# Shaping a nanobody against a ParE-like toxin

A surface that mixes oily side chains with charged ones poses an awkward chemical problem. A binder gains by shielding the oily parts from water, but pays for any nearby polar group it buries without a partner. This site, on a bacterial ParE-like toxin domain-containing protein, presented such a mixture.

Target sequence, possibly one domain of the protein: MKSHLTDDFFECFAKLPERIKKLARENYKLWAENPYHPSLSFKRGGKKYPAYSARVGLGWRVLGFRDEDTIVWFWIGSHSEYERMIKGL

Starting nanobody (VHH): EVQLVESGGGLVQPGGSLRLSCAASGRTDGIEEVGWFRQAPGKGRELVASIFWKNGDTYYPDSVEGRFTISRDNAKRMVYLQMNSLRAEDTAVYYCAADAIDSRGGAVNYWGQGTQVTVSS

Predicted starting complex, target first:
């Protein structure tokens, strides 16, 4: 599966604690090897749009829009912010 | 499977302190991270503290940083949340949660039943 990261994603990423940046990089490597690795919980979260999410530990999530075999990661942030965002997707 | 049981919730005045406990039992050898979430009425669950099991690294959101401290006692299989300088907005049900990897590499999440914390004058 191909992926791209938006400028908005990098802006969100830069605000993360360093520990979470490290975990996100590790999870991206795991996702690149196997998007369906069970520890990632990579799944469709959006009803209106093809928004997909994956876990970064207990308290963090990433979001991307999927088109066929490509995902565009546009956001990373807290679980509580994720819950608010996913309601509009 | 892992069982998580919270205790230590209650009623406290603003500025007061409480210590929550989370007892883990069962097959705890795969635990990667333990944390505390809270949920106020009508709101989603919010992570307020977490600790990585093996290296002890912690995380706190800005809303509680400097007031809450997570700690662990691996020998007793306990995780604690010390809550100081409590405010009315800290009122919520607090849940202990664990993120674990089973022997087949699968992610498994465990949650306690919750303990009520009420901050009221």
């Amino acid at each position: 599966m191909k992926s791209h990261l938006t400028d908005d994603f990098f802006e969100c990423f830069a605000k993360l604690p360093e520990r979470i940046k490290k975990l996100a990089r590790e999870n991206y490597k795991l996702w690149a090897e196997n998007p369906y690795h069970p520890s990632l919980s990579f799944k469709r979260g959006g009803k209106k749009y093809p928004a997909y999410s994956a876990r970064v530990g207990l308290g963090w999530r990433v979001l991307g829009f999927r088109d066929e075999d490509t995902i565009v990661w546009f956001w990373i942030g807290s679980h509580s912010e994720y819950e608010r965002m996913i309601k509009g997707l | 499977e892992v069982q998580l049981v919270e205790s230590g919730g209650g009623l406290v005045q603003p500025g007061g302190s409480l210590r929550l406990s989370c007892a883990a039992s069962g097959r705890t050898d795969g635990i990667e991270e333990v944390g505390w979430f809270r949920q106020a009425p009508g709101k989603g669950r919010e992570l307020v503290a977490s600790i990585f099991w093996k290296n002890g690294d912690t995380y706190y959101p800005d809303s509680v940083e400097g007031r809450f401290t997570i700690s662990r006692d691996n020998a007793k299989r306990m995780v604690y949340l010390q809550m100081n300088s409590l405010r009315a907005e800290d009122t919520a049900v607090y849940y202990c949660a664990a993120d674990a990897i089973d022997s087949r590499g699968g992610a498994v999440n465990y949650w306690g039943q919750g303990t009520q914390v009420t901050v009221s004058s």

Every structure here was computed, and every outcome was inferred from those models rather than measured. Residues are numbered sequentially along each chain, not by an antibody scheme. Each step made one swap in the working design, meaning the best sequence up to that point.

## The nanobody's binding loops

The first step was V34M in CDR1. The starting design had no reliable placement on the toxin, so the valine had no assignable contacts. In silico, the swap made essentially no difference, and it was not kept. The placement remained uncertain with the longer methionine.

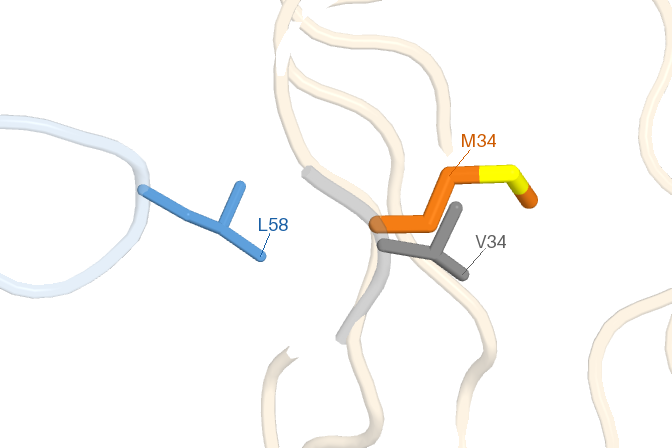
V34M near target L58, with the old side chain in gray, the new one in orange and the target in blue. Here and below, any dashes link polar atoms that lie close in one sampled model; some don't hold up in repeat predictions, and the text doesn't count them.

S50K put a long, positive side chain in place of a CDR2 serine whose partners were likewise unknown. This variant underperformed the start in silico and was dropped. It had no dependable pose either, so contacts could not explain the decline.

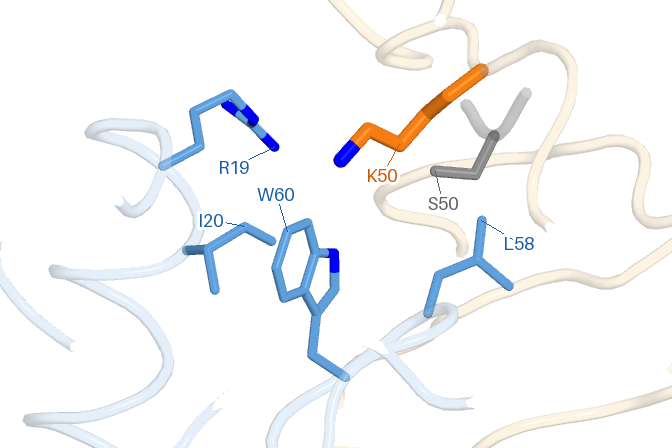
S50K with target R19, I20, L58 and W60.

In CDR3, D99R reversed the charge of an aspartate that also had no defined partners. The swap was expected to help, and it entered the working design. The model now settled into a credible pose, with binder R99 lying against target G57 and L58. Arginine's long hydrocarbon stem probably suited this loop better than a short carboxylate did.

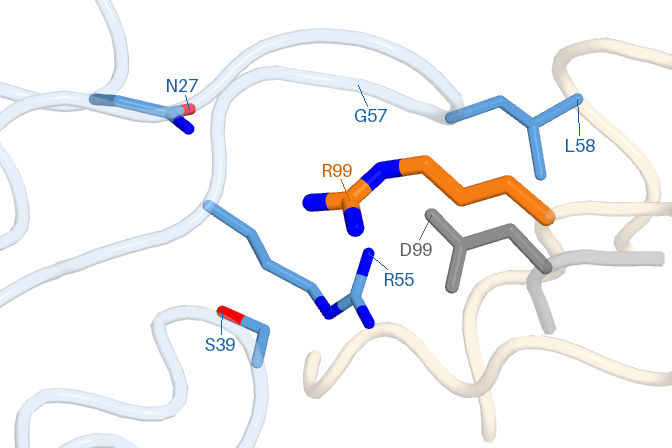
D99R with target N27, S39, R55, G57 and L58.

## CDR3 and its neighbours on the toxin

N109G removed a CDR3 side chain that only grazed target R55 and L58. The result underperformed the working design in silico, so asparagine stayed. With glycine, the pose became uncertain again. Such light contacts hardly explained this, though added backbone flexibility may have unsettled the loop.

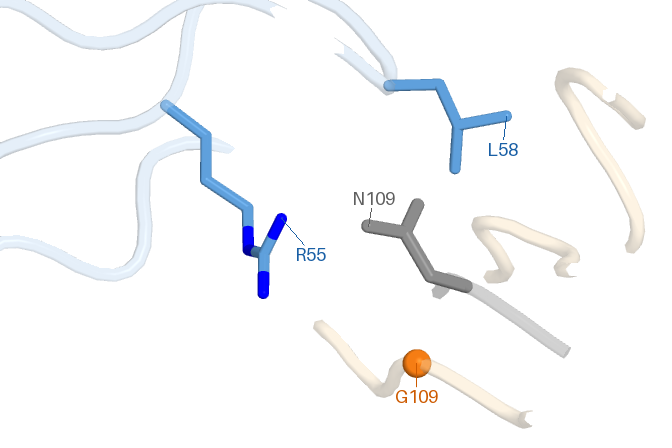
N109G beside target R55 and L58.

Next, G106Y placed an aromatic ring where a CDR3 glycine had just brushed target H37 and S39. It outperformed the working design by a wide margin in silico and was carried forward with D99R. The tyrosine rested against target H37 and P38, while binder A107 traded its packing on target S39 for a backbone hydrogen bond to that serine. Histidine and proline rings both make good partners for an aromatic face, which likely contributed to the gain.

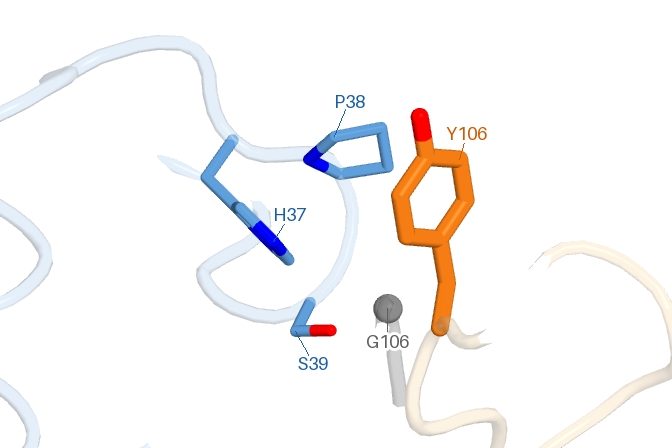
G106Y with target H37, P38 and S39.

N109Y enlarged the asparagine that sat loosely by target R55 and L58. This was expected to hurt and was not adopted. The tyrosine lay against target R55, G57 and L58 and hydrogen-bonded to the G57 backbone, and binder A107 regained its packing on target S39. However, binder R99 lost its contact with target L58 and a hydrogen bond it had by then been making to the target S39 backbone. Those losses apparently outweighed the additions, even though R99 was no longer close to the like charge of target R55.

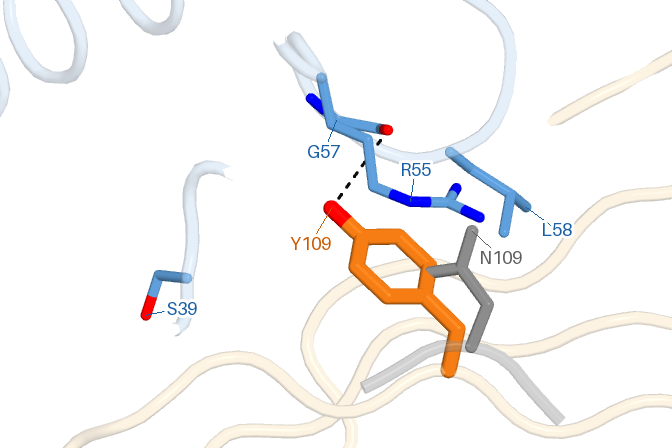
N109Y among target S39, R55, G57 and L58.

A107H changed the alanine whose backbone bonded to target S39. The variant underperformed in silico, and alanine was retained. Histidine preserved that bond and packed against the serine, while binder N109 settled onto target L58. Binder R99 again lost its bond to the target S39 backbone and its proximity to target R55, suggesting that extra bulk nearby displaced the arginine.

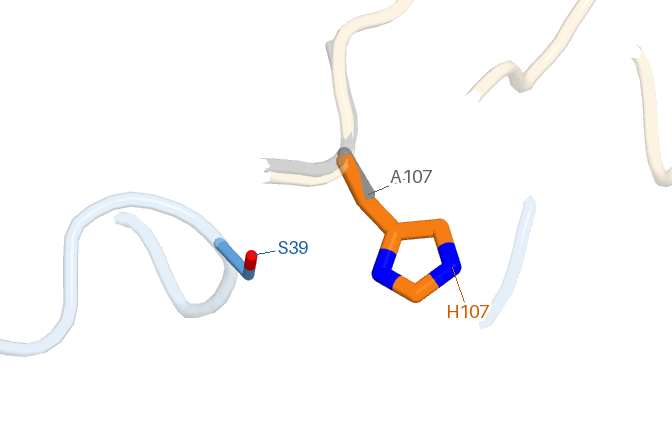
A107H next to target S39.

## CDR2 and the bases of the other loops

K54D reversed the charge of a CDR2 lysine that had no lasting contact with the toxin. It outperformed the working design in silico and joined D99R/G106Y. The new aspartate formed a salt bridge with target R19. The likely reason was electrostatic, since a positive group near that arginine had given way to a negative one able to pair with it.

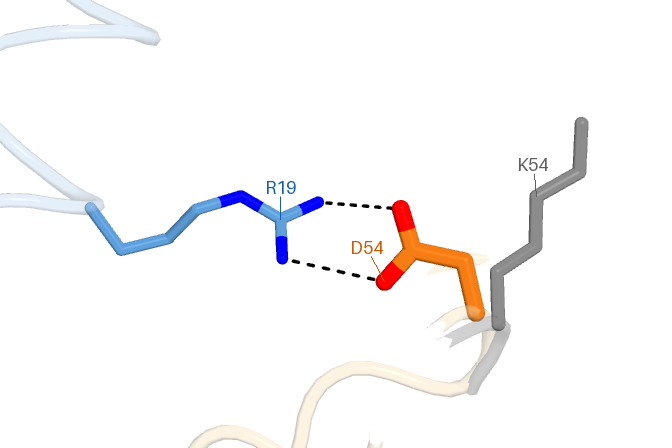
K54D and target R19.

At the base of CDR1, G35R replaced a glycine in marginal contact with target L58. The swap was expected to hurt badly and was discarded. No trustworthy pose remained. Plausibly there was no room for a large, charged side chain so near the target leucine.

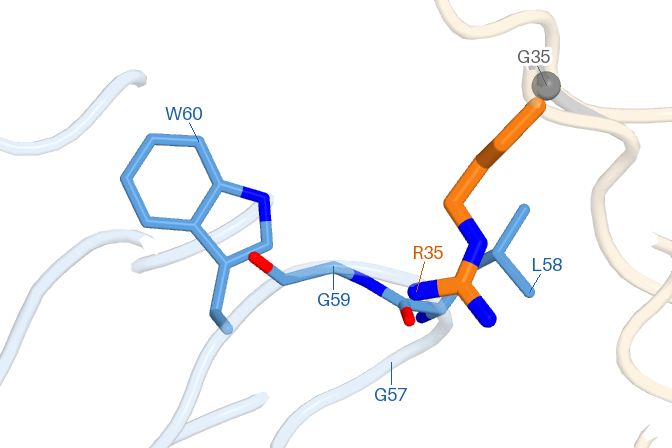
G35R laid onto the earlier design's pose, with target G57, L58, G59 and W60.

A97M lengthened an alanine at the base of CDR3 that sat directly against target L58. In silico it underperformed severely, leaving the working design unchanged. Here too the nanobody could no longer be placed with confidence. Because methionine is also hydrophobic, size was the more likely problem: alanine may already have filled the available space.

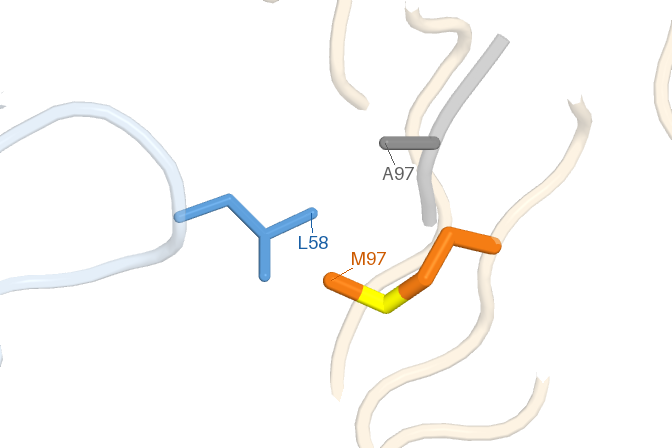
A97M beside target L58.

Back in CDR2, F52L altered a phenylalanine that covered target R19, I20 and L23 along a helix. This variant greatly underperformed in silico and was set aside. Leucine reached only R19. The polar contacts around that target arginine also rearranged: binder E33 gained a salt bridge and S50 a hydrogen bond, while binder D54 and D57 lost their salt bridges and N55 its hydrogen bond. The ring probably both covered the helix's oily face and helped hold the arginine toward its CDR2 partners.

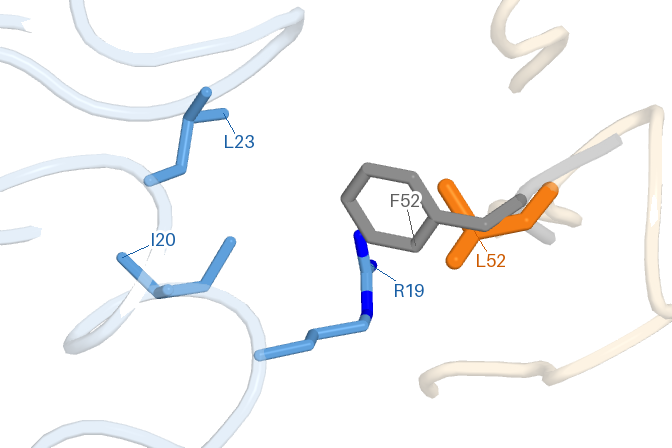
F52L with target R19, I20 and L23.

## Side chains across the binding face

Y106L exchanged the CDR3 ring resting on target H37 and P38 for a branched aliphatic group. It was expected to hurt, so tyrosine remained. Leucine held on to the proline but lost the histidine. Together with the earlier glycine, this suggested that the position needed a face broad enough to span both target residues.

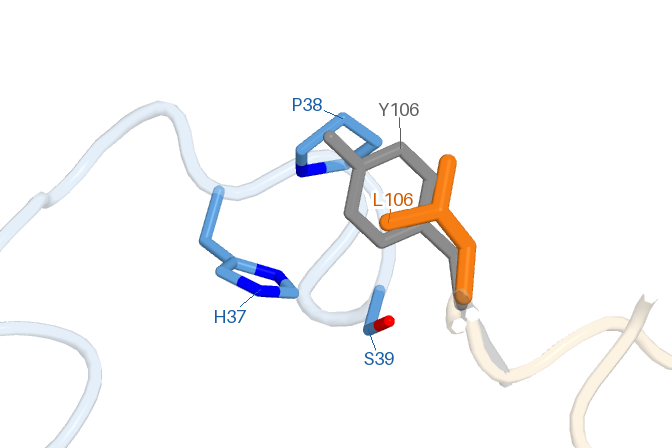
Y106L near target H37, P38 and S39.

R99Q replaced the arginine that lay on target G57 and L58, bonded to the target S39 backbone and sat near the positive target R55. The neutral variant underperformed in silico and was not kept. Glutamine preserved the packing, and binder N109 gained contact with target L58, but the hydrogen bond disappeared. Arginine's reach was apparently worth more than relief from charge repulsion.

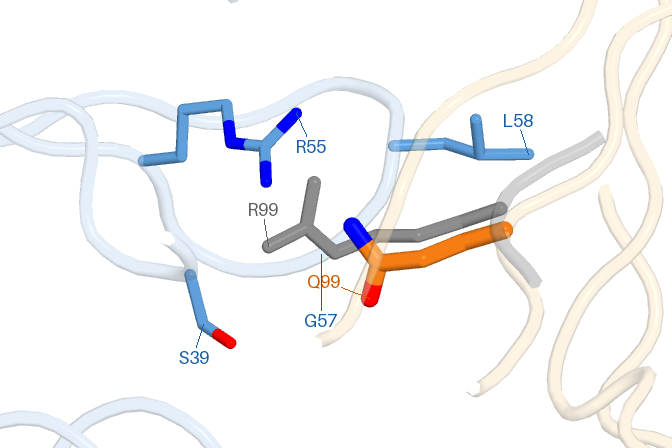
R99Q with target S39, R55, G57 and L58.

In CDR2, D57E added a methylene to an aspartate that formed a salt bridge with target R19. The two designs performed about equally in silico, and aspartate stayed. Glutamate leaned against the arginine without forming the bridge. Either that packing compensated, or this particular bridge mattered little while binder D54 and N55 also engaged the arginine.

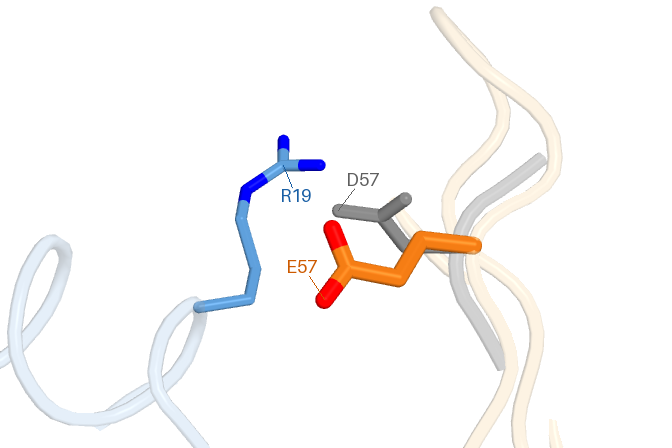
D57E beside target R19.

E33K reversed the charge of a CDR1 glutamate that lay against target L58 and hydrogen-bonded to its backbone. The change was expected to hurt substantially and was rejected. The model no longer gave a reliable pose. Lysine's side chain cannot accept a hydrogen bond as a carboxylate does, and its charge may also have been unwelcome on this arginine-bearing surface.

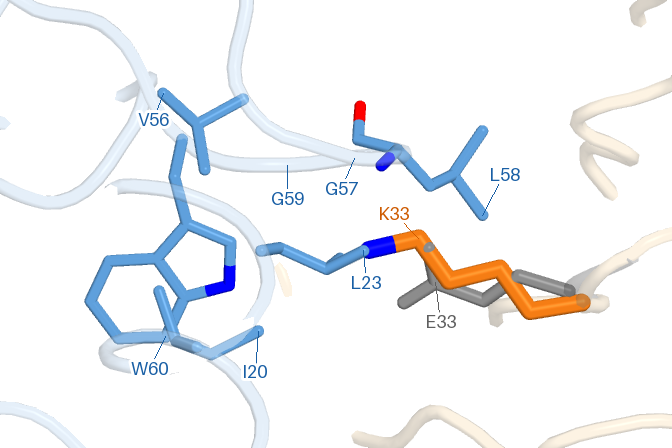
E33K laid onto the earlier design's pose, with target I20, L23, V56, G57, L58, G59 and W60.

N109W put an indole in place of the CDR3 asparagine that skimmed target R55 and L58. It underperformed heavily in silico and was dropped. Tryptophan packed against target R55, and binder A107 against target S39. Meanwhile binder A97 came off target L58, and binder R99 lost its bond to the target S39 backbone and its closeness to target R55. With glycine and tyrosine also faring worse, asparagine seemed to support the loop without crowding its neighbours.

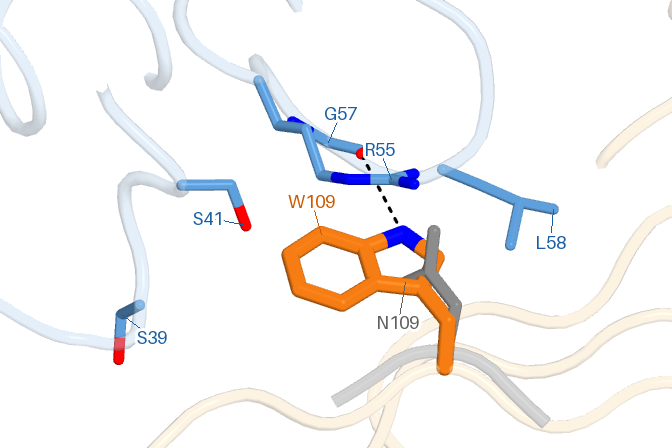
N109W among target S39, S41, R55, G57 and L58.

D54A removed the CDR2 carboxylate paired with target R19. This was expected to hurt, and aspartate was retained. Alanine made no persistent contact with the toxin. The comparison suggested that the benefit of K54D came at least partly from the salt bridge itself, beyond simply removing lysine's charge.

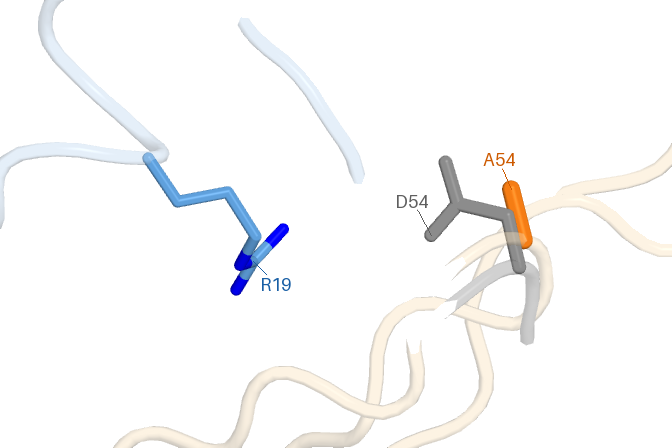
D54A and target R19.

R99Y put an aromatic side chain in place of the arginine that reached from target G57 and L58 to the target S39 backbone. In silico, the variant underperformed by a large margin and was not adopted. Tyrosine kept the loop packing but lacked the hydrogen bond, and binder F52 lost touch with target L23. The rigid ring may have shifted the nanobody enough to disturb CDR2, which would explain why it cost more than glutamine.

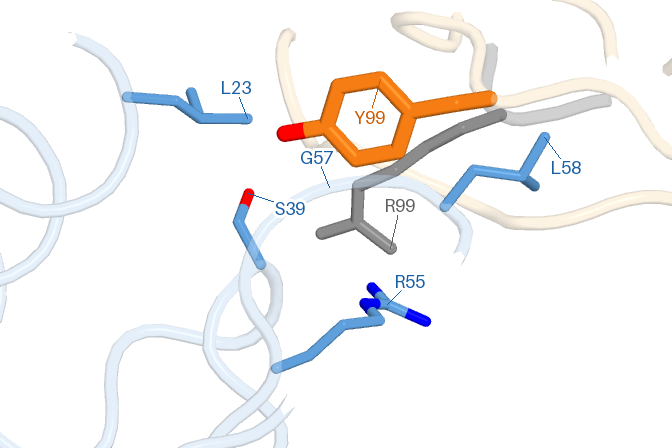
R99Y with target L23, S39, R55, G57 and L58.

## The whole interface

The best design was K54D/D99R/G106Y, which far outperformed the start in silico and had a confidently predicted interface.

Final sequence: EVQLVESGGGLVQPGGSLRLSCAASGRTDGIEEVGWFRQAPGKGRELVASIFWDNGDTYYPDSVEGRFTISRDNAKRMVYLQMNSLRAEDTAVYYCAARAIDSRGYAVNYWGQGTQVTVSS

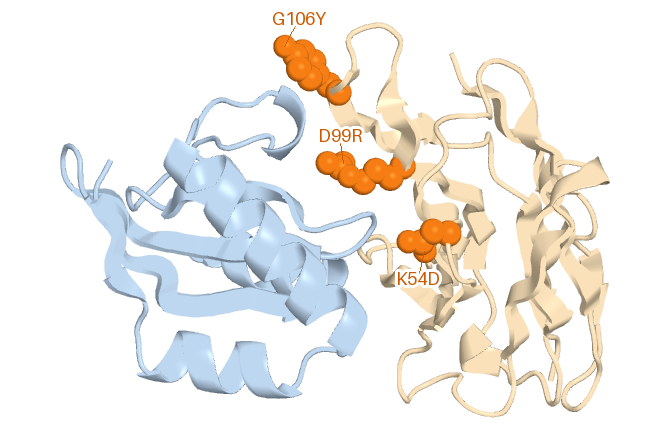
The final complex, with the target in pale blue, the binder in pale orange and the K54D/D99R/G106Y side chains as orange spheres.

The predictions favored a close fit around target L58. On the binder, that meant small residues at G35 and A97, a carboxylate at E33 to meet the target backbone, and a long, flexible donor at R99 to lie along the loop and reach target S39. Binder F37 also contacted target L58 and G59, Y59 met target P17 and W60, and the R45 backbone bonded to target E83, although these positions were never varied.

Elsewhere, the models preferred aromatic rings to leucine, with binder F52 on the helix carrying target R19, I20 and L23, and binder Y106 on target H37 and P38. They also favored an acid at binder position 54 for target R19, while position 57 tolerated either aspartate or glutamate.

The changes to avoid, by these predictions, were added bulk at binder positions 35, 97, 107 and 109, glycine at 109, and lysine at 33, 50 or 54. Larger side chains sometimes made new contacts, but every swap that cost binder R99 its bond to the target backbone was expected to hurt.